Student: The target is a phage tail fiber protein from Micromonosporaceae, possibly just one domain of it: MPAIVQAQANKILDLTLGTSSPTMFTGAAKVRLTTGTAPTATTAGTELTGTGYTAGGSTITFSAASAGATTGPTSTLQWTNSSGGSWSIVGVEIWDSAGTPLRWWYGTFTGQPITVAAGNIFQISVGAISVSLS

The starting minibinder is: SEELAERKIKRLQELAKEKPDVSLFIARIKSKSGGYTYNIDYSAGGEEEKSEFPVVSKDEEEEFEELLEEIIEEIASQ

Here is the predicted structure of the unmutated complex.
Amino acid sequence: MPAIVQAQANKILDLTLGTSSPTMFTGAAKVRLTTGTAPTATTAGTELTGTGYTAGGSTITFSAASAGATTGPTSTLQWTNSSGGSWSIVGVEIWDSAGTPLRWWYGTFTGQPITVAAGNIFQISVGAISVSLS
Amino acid sequence: SEELAERKIKRLQELAKEKPDVSLFIARIKSKSGGYTYNIDYSAGGEEEKSEFPVVSKDEEEEFEELLEEIIEEIASQ
Repeated sequence: MPAIVQAQANKILDLTLGTSSPTMFTGAAKVRLTTGTAPTATTAGTELTGTGYTAGGSTITFSAASAGATTGPTSTLQWTNSSGGSWSIVGVEIWDSAGTPLRWWYGTFTGQPITVAAGNIFQISVGAISVSLS
Repeated sequence: SEELAERKIKRLQELAKEKPDVSLFIARIKSKSGGYTYNIDYSAGGEEEKSEFPVVSKDEEEEFEELLEEIIEEIASQ
């Protein structure tokens, strides 16, 4: 399940406890696919590369939060592996669109690495990602 | 059918949106030949995360639909 990046959790604490007014999530949410070493709360994963994948991530939208949770995407996302080789997907990350984009959320698939052979399609369907703060 | 499975996935999304103890993390790989492989990570009612990795042939979707219904029933009972 996706978890919040530690630096961003600190901003939420500082903002909501009156410690400071840090800059929050800026612009559109971008979902990145990761390969290699799994992302952590403090360390970004390696972004996937190759034809059929958009560097910097693809726009993702989530439903309005309710009861401390949300789900997304609100429309299916897909990537066709046109690279001529195999993709090895470990997880996802949610990045913002600041001038220097920041990582806000990360998650690893339990079945990682997920192999996507050349010509096959990786999909994240409607509501396939739950995100919560509790 | 693929349409019925998509409706059940949408039902899972609605449950996860309404229930704070329910989480989903699902990916699908669609092959050129029309089959699917899934990674389904889910949790319900504060229970430990569970995972299913079905391989679904184009003509054998009924078993996948039954698996999705089992997950829906588990989550709804929380």

Tutor: Every structure and binding effect we discuss is computed, not measured.

Student: What happens if the binder takes L to F at position 24, F to V at 25, K to D at 32 and D to V at 41?

Tutor: That is predicted to be severely damaging, leaving no reliable bound structure. In the starting design, F25 on the binder's first strand lies against target residues including P2, V92 and F109, while D41 on the second hydrogen-bonds to target T110. Valine would cover less surface and cannot form side-chain hydrogen bonds, but no substitution can be singled out.

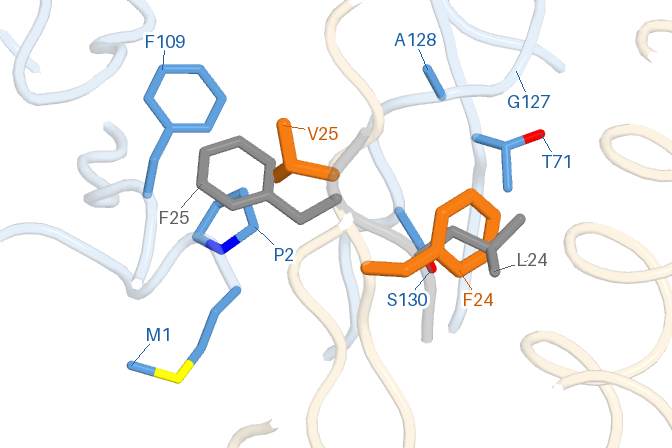
Substitutions at 24 and 25 near target P2, F109 and S130, with old side chains gray, new ones orange and target residues blue. Each close-up shows one of several predicted models, with close polar atoms joined by dashes; the text counts only contacts that most of the models share.

Student: And Q to A at position 13, K to E at 30 and 32, and D to N at 41?

Tutor: The predicted effect is damaging. All four positions keep their contacts, but binder N39 and S51 lose hydrogen bonds to target G111 and T110. Those losses may contribute, as may the added negative charge at 30 and 32.

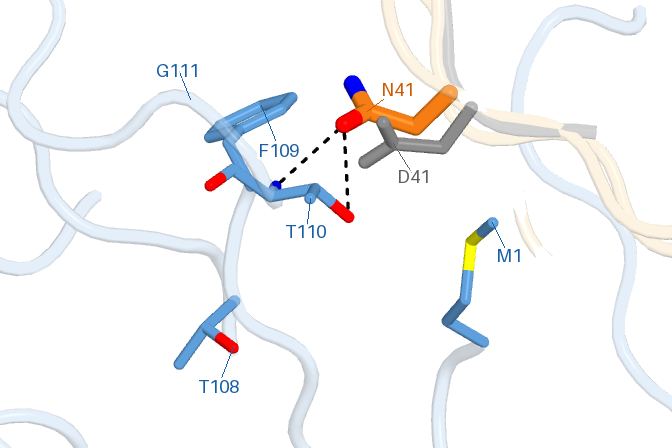
D to N at 41, near target F109, T110 and G111.

Student: What about K to E at position 10, in the first helix?

Tutor: This is predicted to be advantageous, and the variant becomes the working design. Neither side chain touches the target consistently. Binder E49 gains a hydrogen bond to the backbone of target M1, but the contacts don't explain how the charge reversal helps.

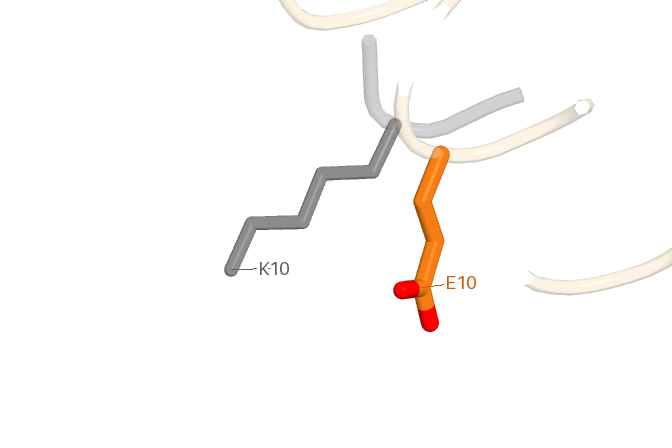
K to E at 10, with no target residue close enough to draw.

Student: Next, Q to R at position 13, A to N at 16, L to M at 24 and K to A at 30?

Tutor: Severely damaging, the predictions say, with no dependable placement of the binder. In the working design, Q13 hydrogen-bonds to the backbone of target V126, and A16 grazes target T71 and S130. Larger residues might crowd this helix face, though the strand substitutions could also matter.

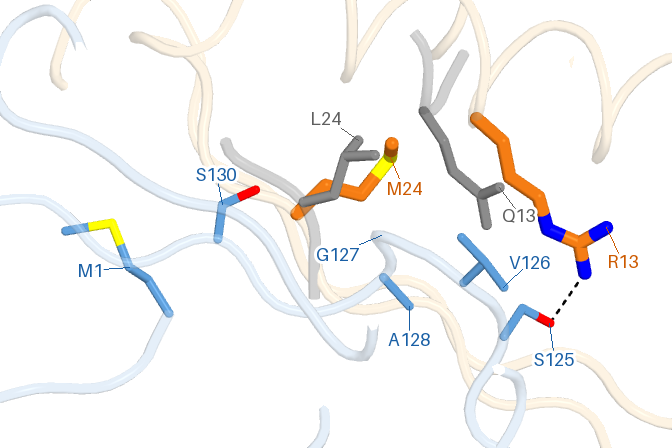
Substitutions at 13 and 24, near target V126, G127 and S130.

Student: How does the first strand take L to I at position 24, F to L at 25, I to K at 26 and I to T at 29?

Tutor: The combination is predicted to be highly damaging, and the binding mode becomes uncertain. Binder I26 pairs its backbone with target A128, and I29 rests on target I114 and V116. Polar replacements may suit this largely hydrophobic stretch poorly.

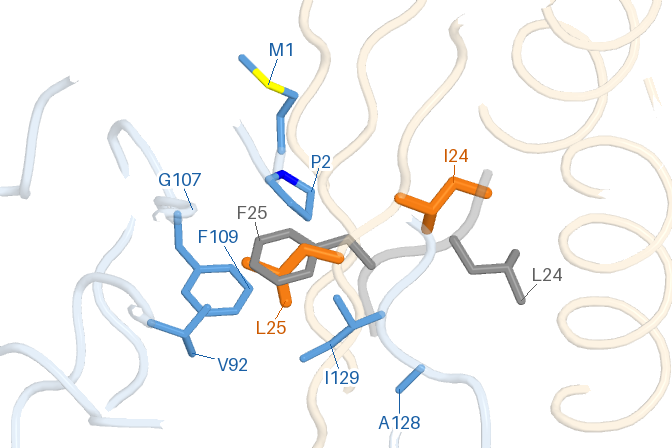
Substitutions at 24 and 25, near target V92, F109 and A128.

Student: What of L to I at position 24 with S to K at 43?

Tutor: The pair is predicted to be tolerated, with no real change, so the working design stays. Binder I24 keeps the hydrogen bonds to target S130, which use the binder's backbone and so need no particular side chain. It adds contact with target A128, while binder F25 and R28 each lose a hydrogen bond. Position 43 still only brushes target M1.

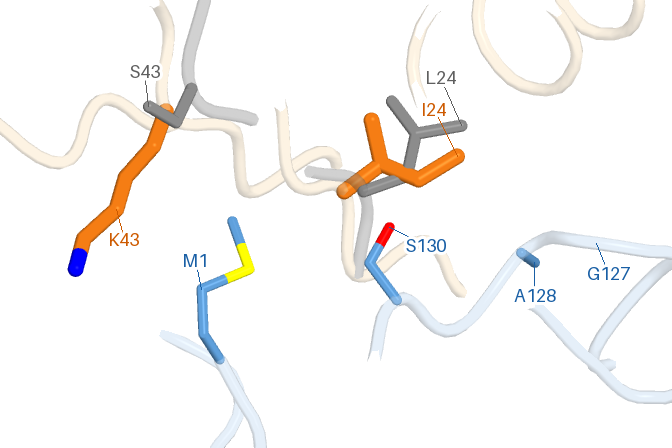
Substitutions at 24 and 43, near target M1, A128 and S130.

Student: And D to S at position 41 alone?

Tutor: Even this is predicted to be severely damaging. Serine keeps the hydrogen bond to the backbone of target T110 but loses the other bonding and packing there, and binder F25 loses contact with target M1 and A128. Serine is probably too short to fill aspartate's role.

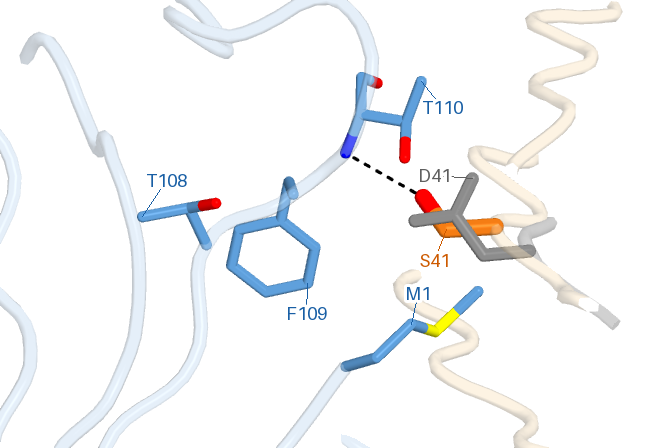
D to S at 41, near target M1, F109 and T110.

Student: What about F to E at position 53, in the third strand?

Tutor: A damaging substitution, by prediction. The ring covers target T110 and G111, whereas glutamate touches only G111. A flat, nonpolar side chain seems a better fit over this loop.

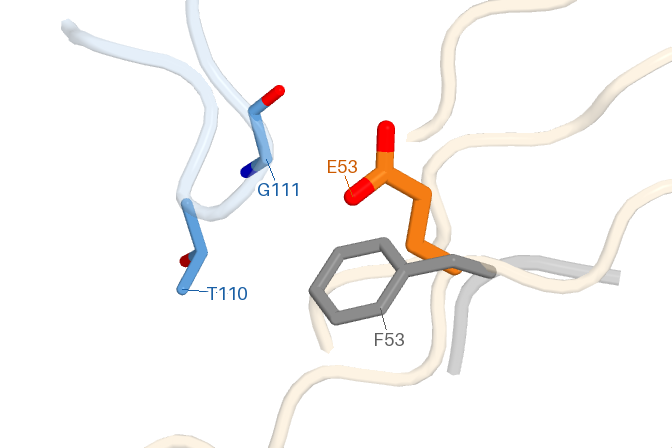
F to E at 53, beside target T110 and G111.

Student: Suppose we take A to W at position 27, R to Q at 28, S to W at 31 and D to L at 41?

Tutor: They are predicted to be very damaging, and no trustworthy complex emerges. Binder A27 sits against target F109 and F122, where tryptophan may not fit. The side-chain bonds from R28 to target Q123 and D41 to target T110 are also at stake.

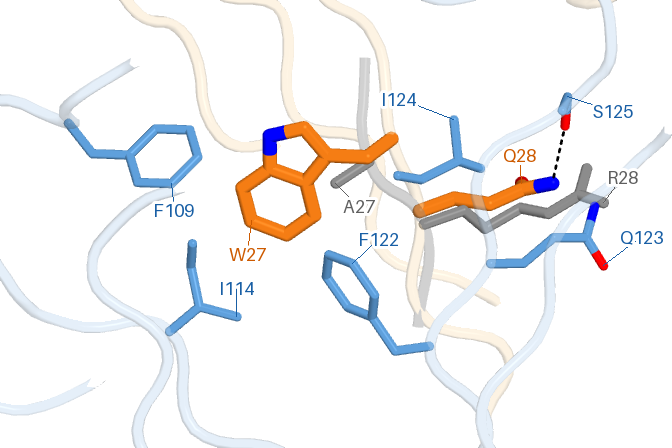
Substitutions at 27 and 28, near target F109, F122 and Q123.

Student: And A to R at position 16 with S to V at 43?

Tutor: The predicted damage is severe, with no well-defined complex. Both original residues make only glancing contact, A16 with target T71 and S130, and S43 with target M1. Perhaps arginine lacks room, but valine could equally be responsible.

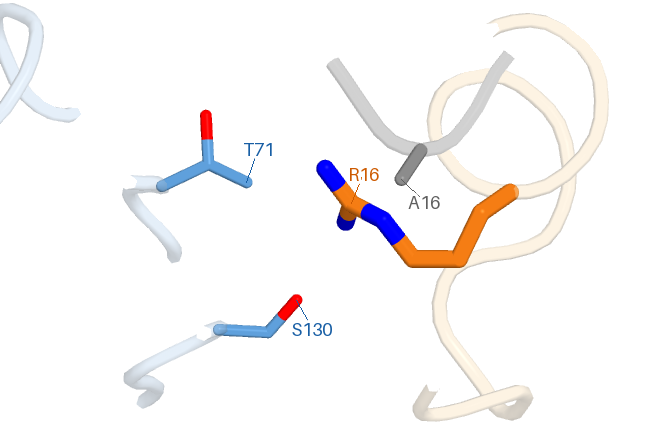
A to R at 16, near target T71 and S130.

Student: What about S to R at position 23, L to M at 24, K to M at 30 and Y to L at 36?

Tutor: This variant is predicted to be heavily damaging, and its placement is unresolved. Binder S23 lies against target M1, while L24 and K30 pair with target S130 and I121 through their backbones. The substitutions may disturb that pairing, but the contacts identify no cause.

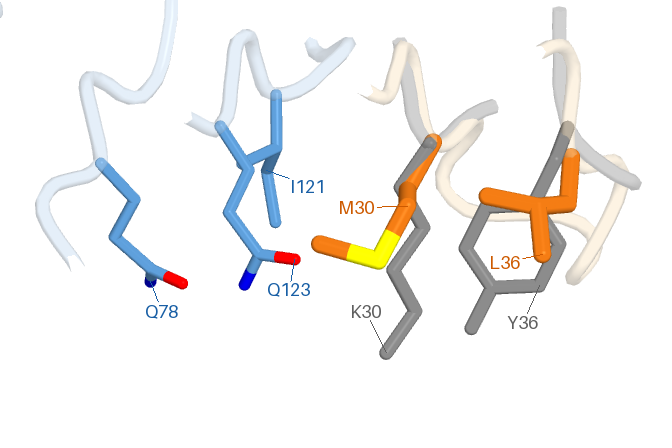
Substitutions at 30 and 36, near target Q78, I121 and Q123.

Student: And just S to N at position 31, in the first strand?

Tutor: It is predicted to be severely damaging. Asparagine hydrogen-bonds to target N120, which serine scarcely reaches, but binder P20 loses target A67, and F25 loses target M1 and P2. In this sequence, gains at one end of the strand may come at the other end's expense.

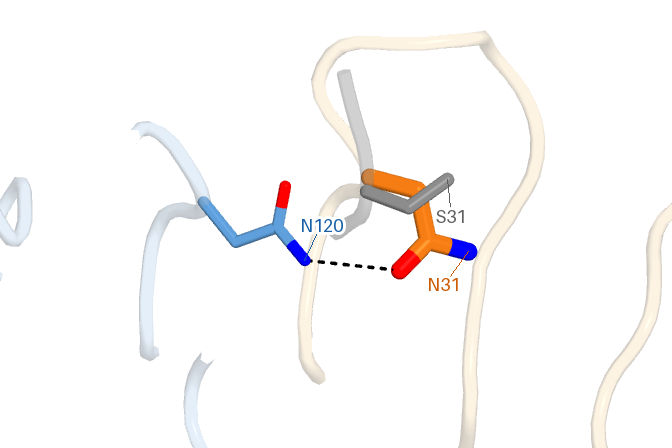
S to N at 31, beside target N120.

Student: Next, L to V at position 24, I to L at 26, D to L at 41 and S to Y at 51?

Tutor: Predictions make this strongly damaging. Backbone pairing at 24 and 26 survives, but binder L41 and Y51 both let go of target T110, and F25 loses target P2, G107 and T108. Leucine's side chain cannot hydrogen-bond, so losing the hold on T110 is a plausible contributor.

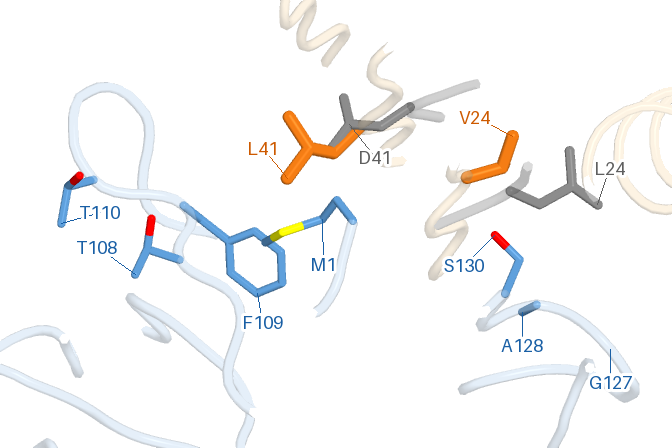
Substitutions at 24 and 41, near target T110, A128 and S130.

Student: What about Q to G at position 13 with K to R at 17?

Tutor: These are predicted to be advantageous, and both enter the working design. Binder G13 gives up target V126 and G127 for a backbone hydrogen bond to target T71. R17 lies against target S63, T70 and T71, where lysine makes little contact. Glycine may let the helix settle closer while arginine spans the polar surface, though their effects can't be separated.

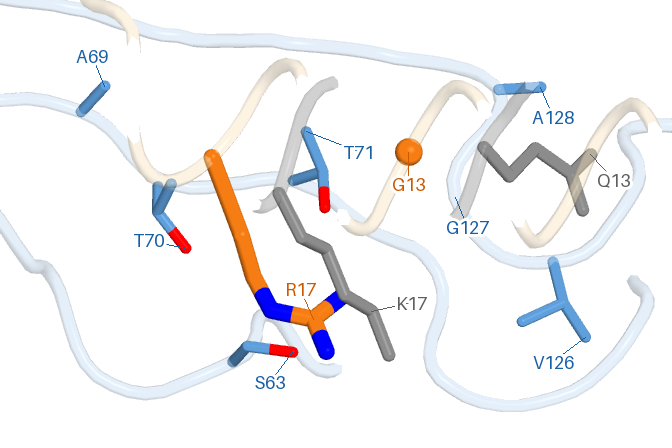
Substitutions at 13 and 17, near target S63, T70, T71 and V126.

Student: And F to P at position 25, A to L at 27, R to K at 28 and I to V at 29?

Tutor: Severe damage is predicted, with no credible bound arrangement. Binder F25 pairs its backbone with target A128, and proline, lacking an amide hydrogen, tends to disrupt strands. Leucine at 27 might also crowd target F109 and F122.

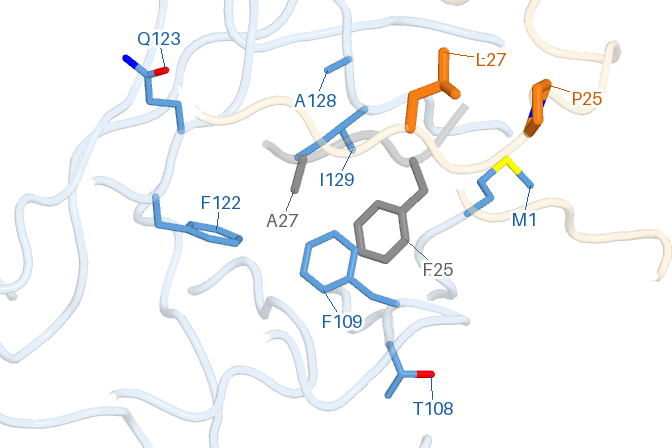
Substitutions at 25 and 27, overlaid on the working design's pose, near target F109, F122 and A128.

Student: How about F to L at position 25 with K to L at 30?

Tutor: Together they are predicted to be very damaging, and the binder finds no convincing position. Leucine at 25 offers the target's hydrophobic patch less surface, and leucine at 30 removes a charge beside target I121. Either, or their combination, could be the cause.

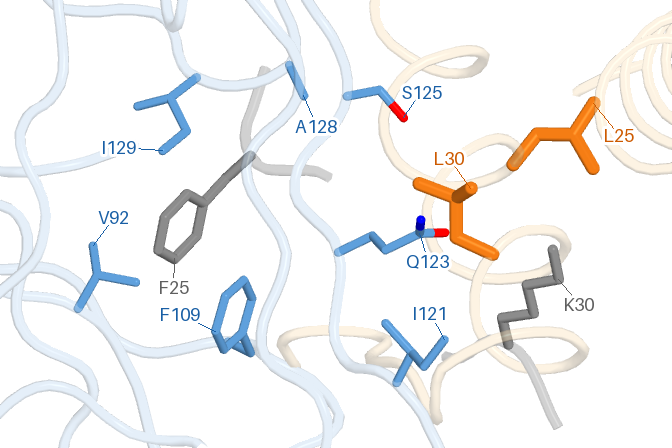
Substitutions at 25 and 30, overlaid on the working design's pose, near target V92, F109 and I121.

Student: And F to L at position 25, S to N at 31, P to V at 54 and E to F at 61?

Tutor: This set is predicted to be advantageous, and all four are carried forward. Binder L25 covers less than phenylalanine but keeps target P2, G107, T108 and F109. N31 hydrogen-bonds to target N120, and E49 to target T110. Positions 54 and 61, in the third strand and second helix, make no lasting target contact but might affect the fold. The substitutions at 25 and 31 both appear in earlier damaging variants, so their effects seem to depend on the surrounding sequence.

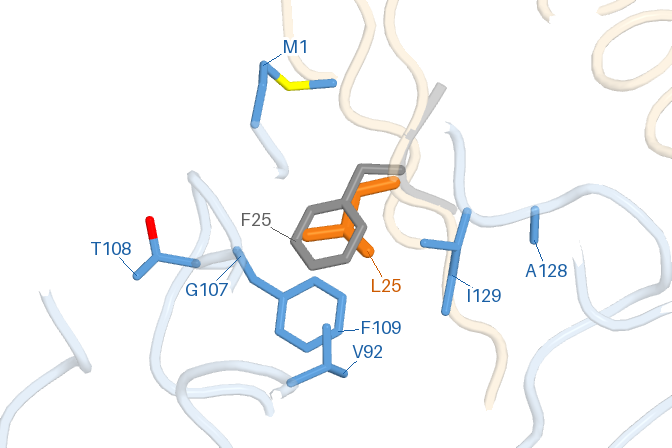
F to L at 25, near target G107, T108 and F109.

Student: Which design is best overall?

Tutor: That last variant, predicted to be far better than the start, with a confidently modelled interface: SEELAERKIERLGELAREKPDVSLLIARIKNKSGGYTYNIDYSAGGEEEKSEFVVVSKDEFEEFEELLEEIIEEIASQ

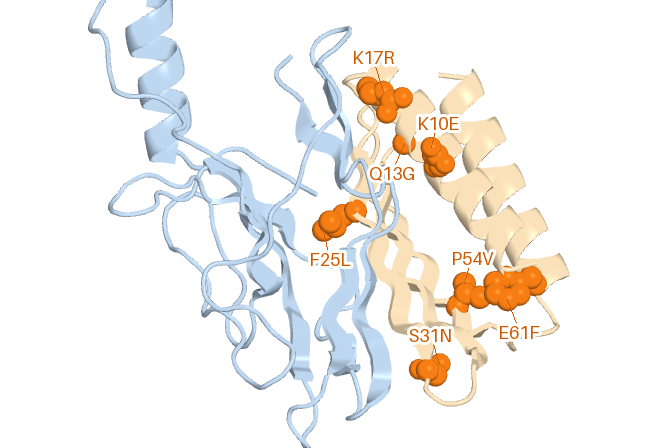
The final complex, with the target pale blue, the binder pale orange and side chains that differ from the start as orange spheres.

Student: So what does this target want from a binder?

Tutor: The predictions favor a strand whose backbone at 24, 26, 28 and 30 pairs with target S130, A128, Q123 and I121. Between those positions, they favor hydrophobic side chains: phenylalanine or, in a suitable sequence, leucine at 25, small alanine at 27 and isoleucine at 29. Around target T110, they prefer aspartate at 41 and an aromatic ring at 53. On the helix, they favor glutamate at 10, and glycine at 13 paired with arginine at 17 beside target T71.

They disfavor serine at 41 and glutamate at 53. Proline or polar replacements in the strand's hydrophobic stretch, bulk at 16 or 27, and replacing K30 also look risky, though that evidence comes only from combined substitutions. A new hydrogen bond, as at 31, counts as a predicted gain only when the design as a whole accommodates it.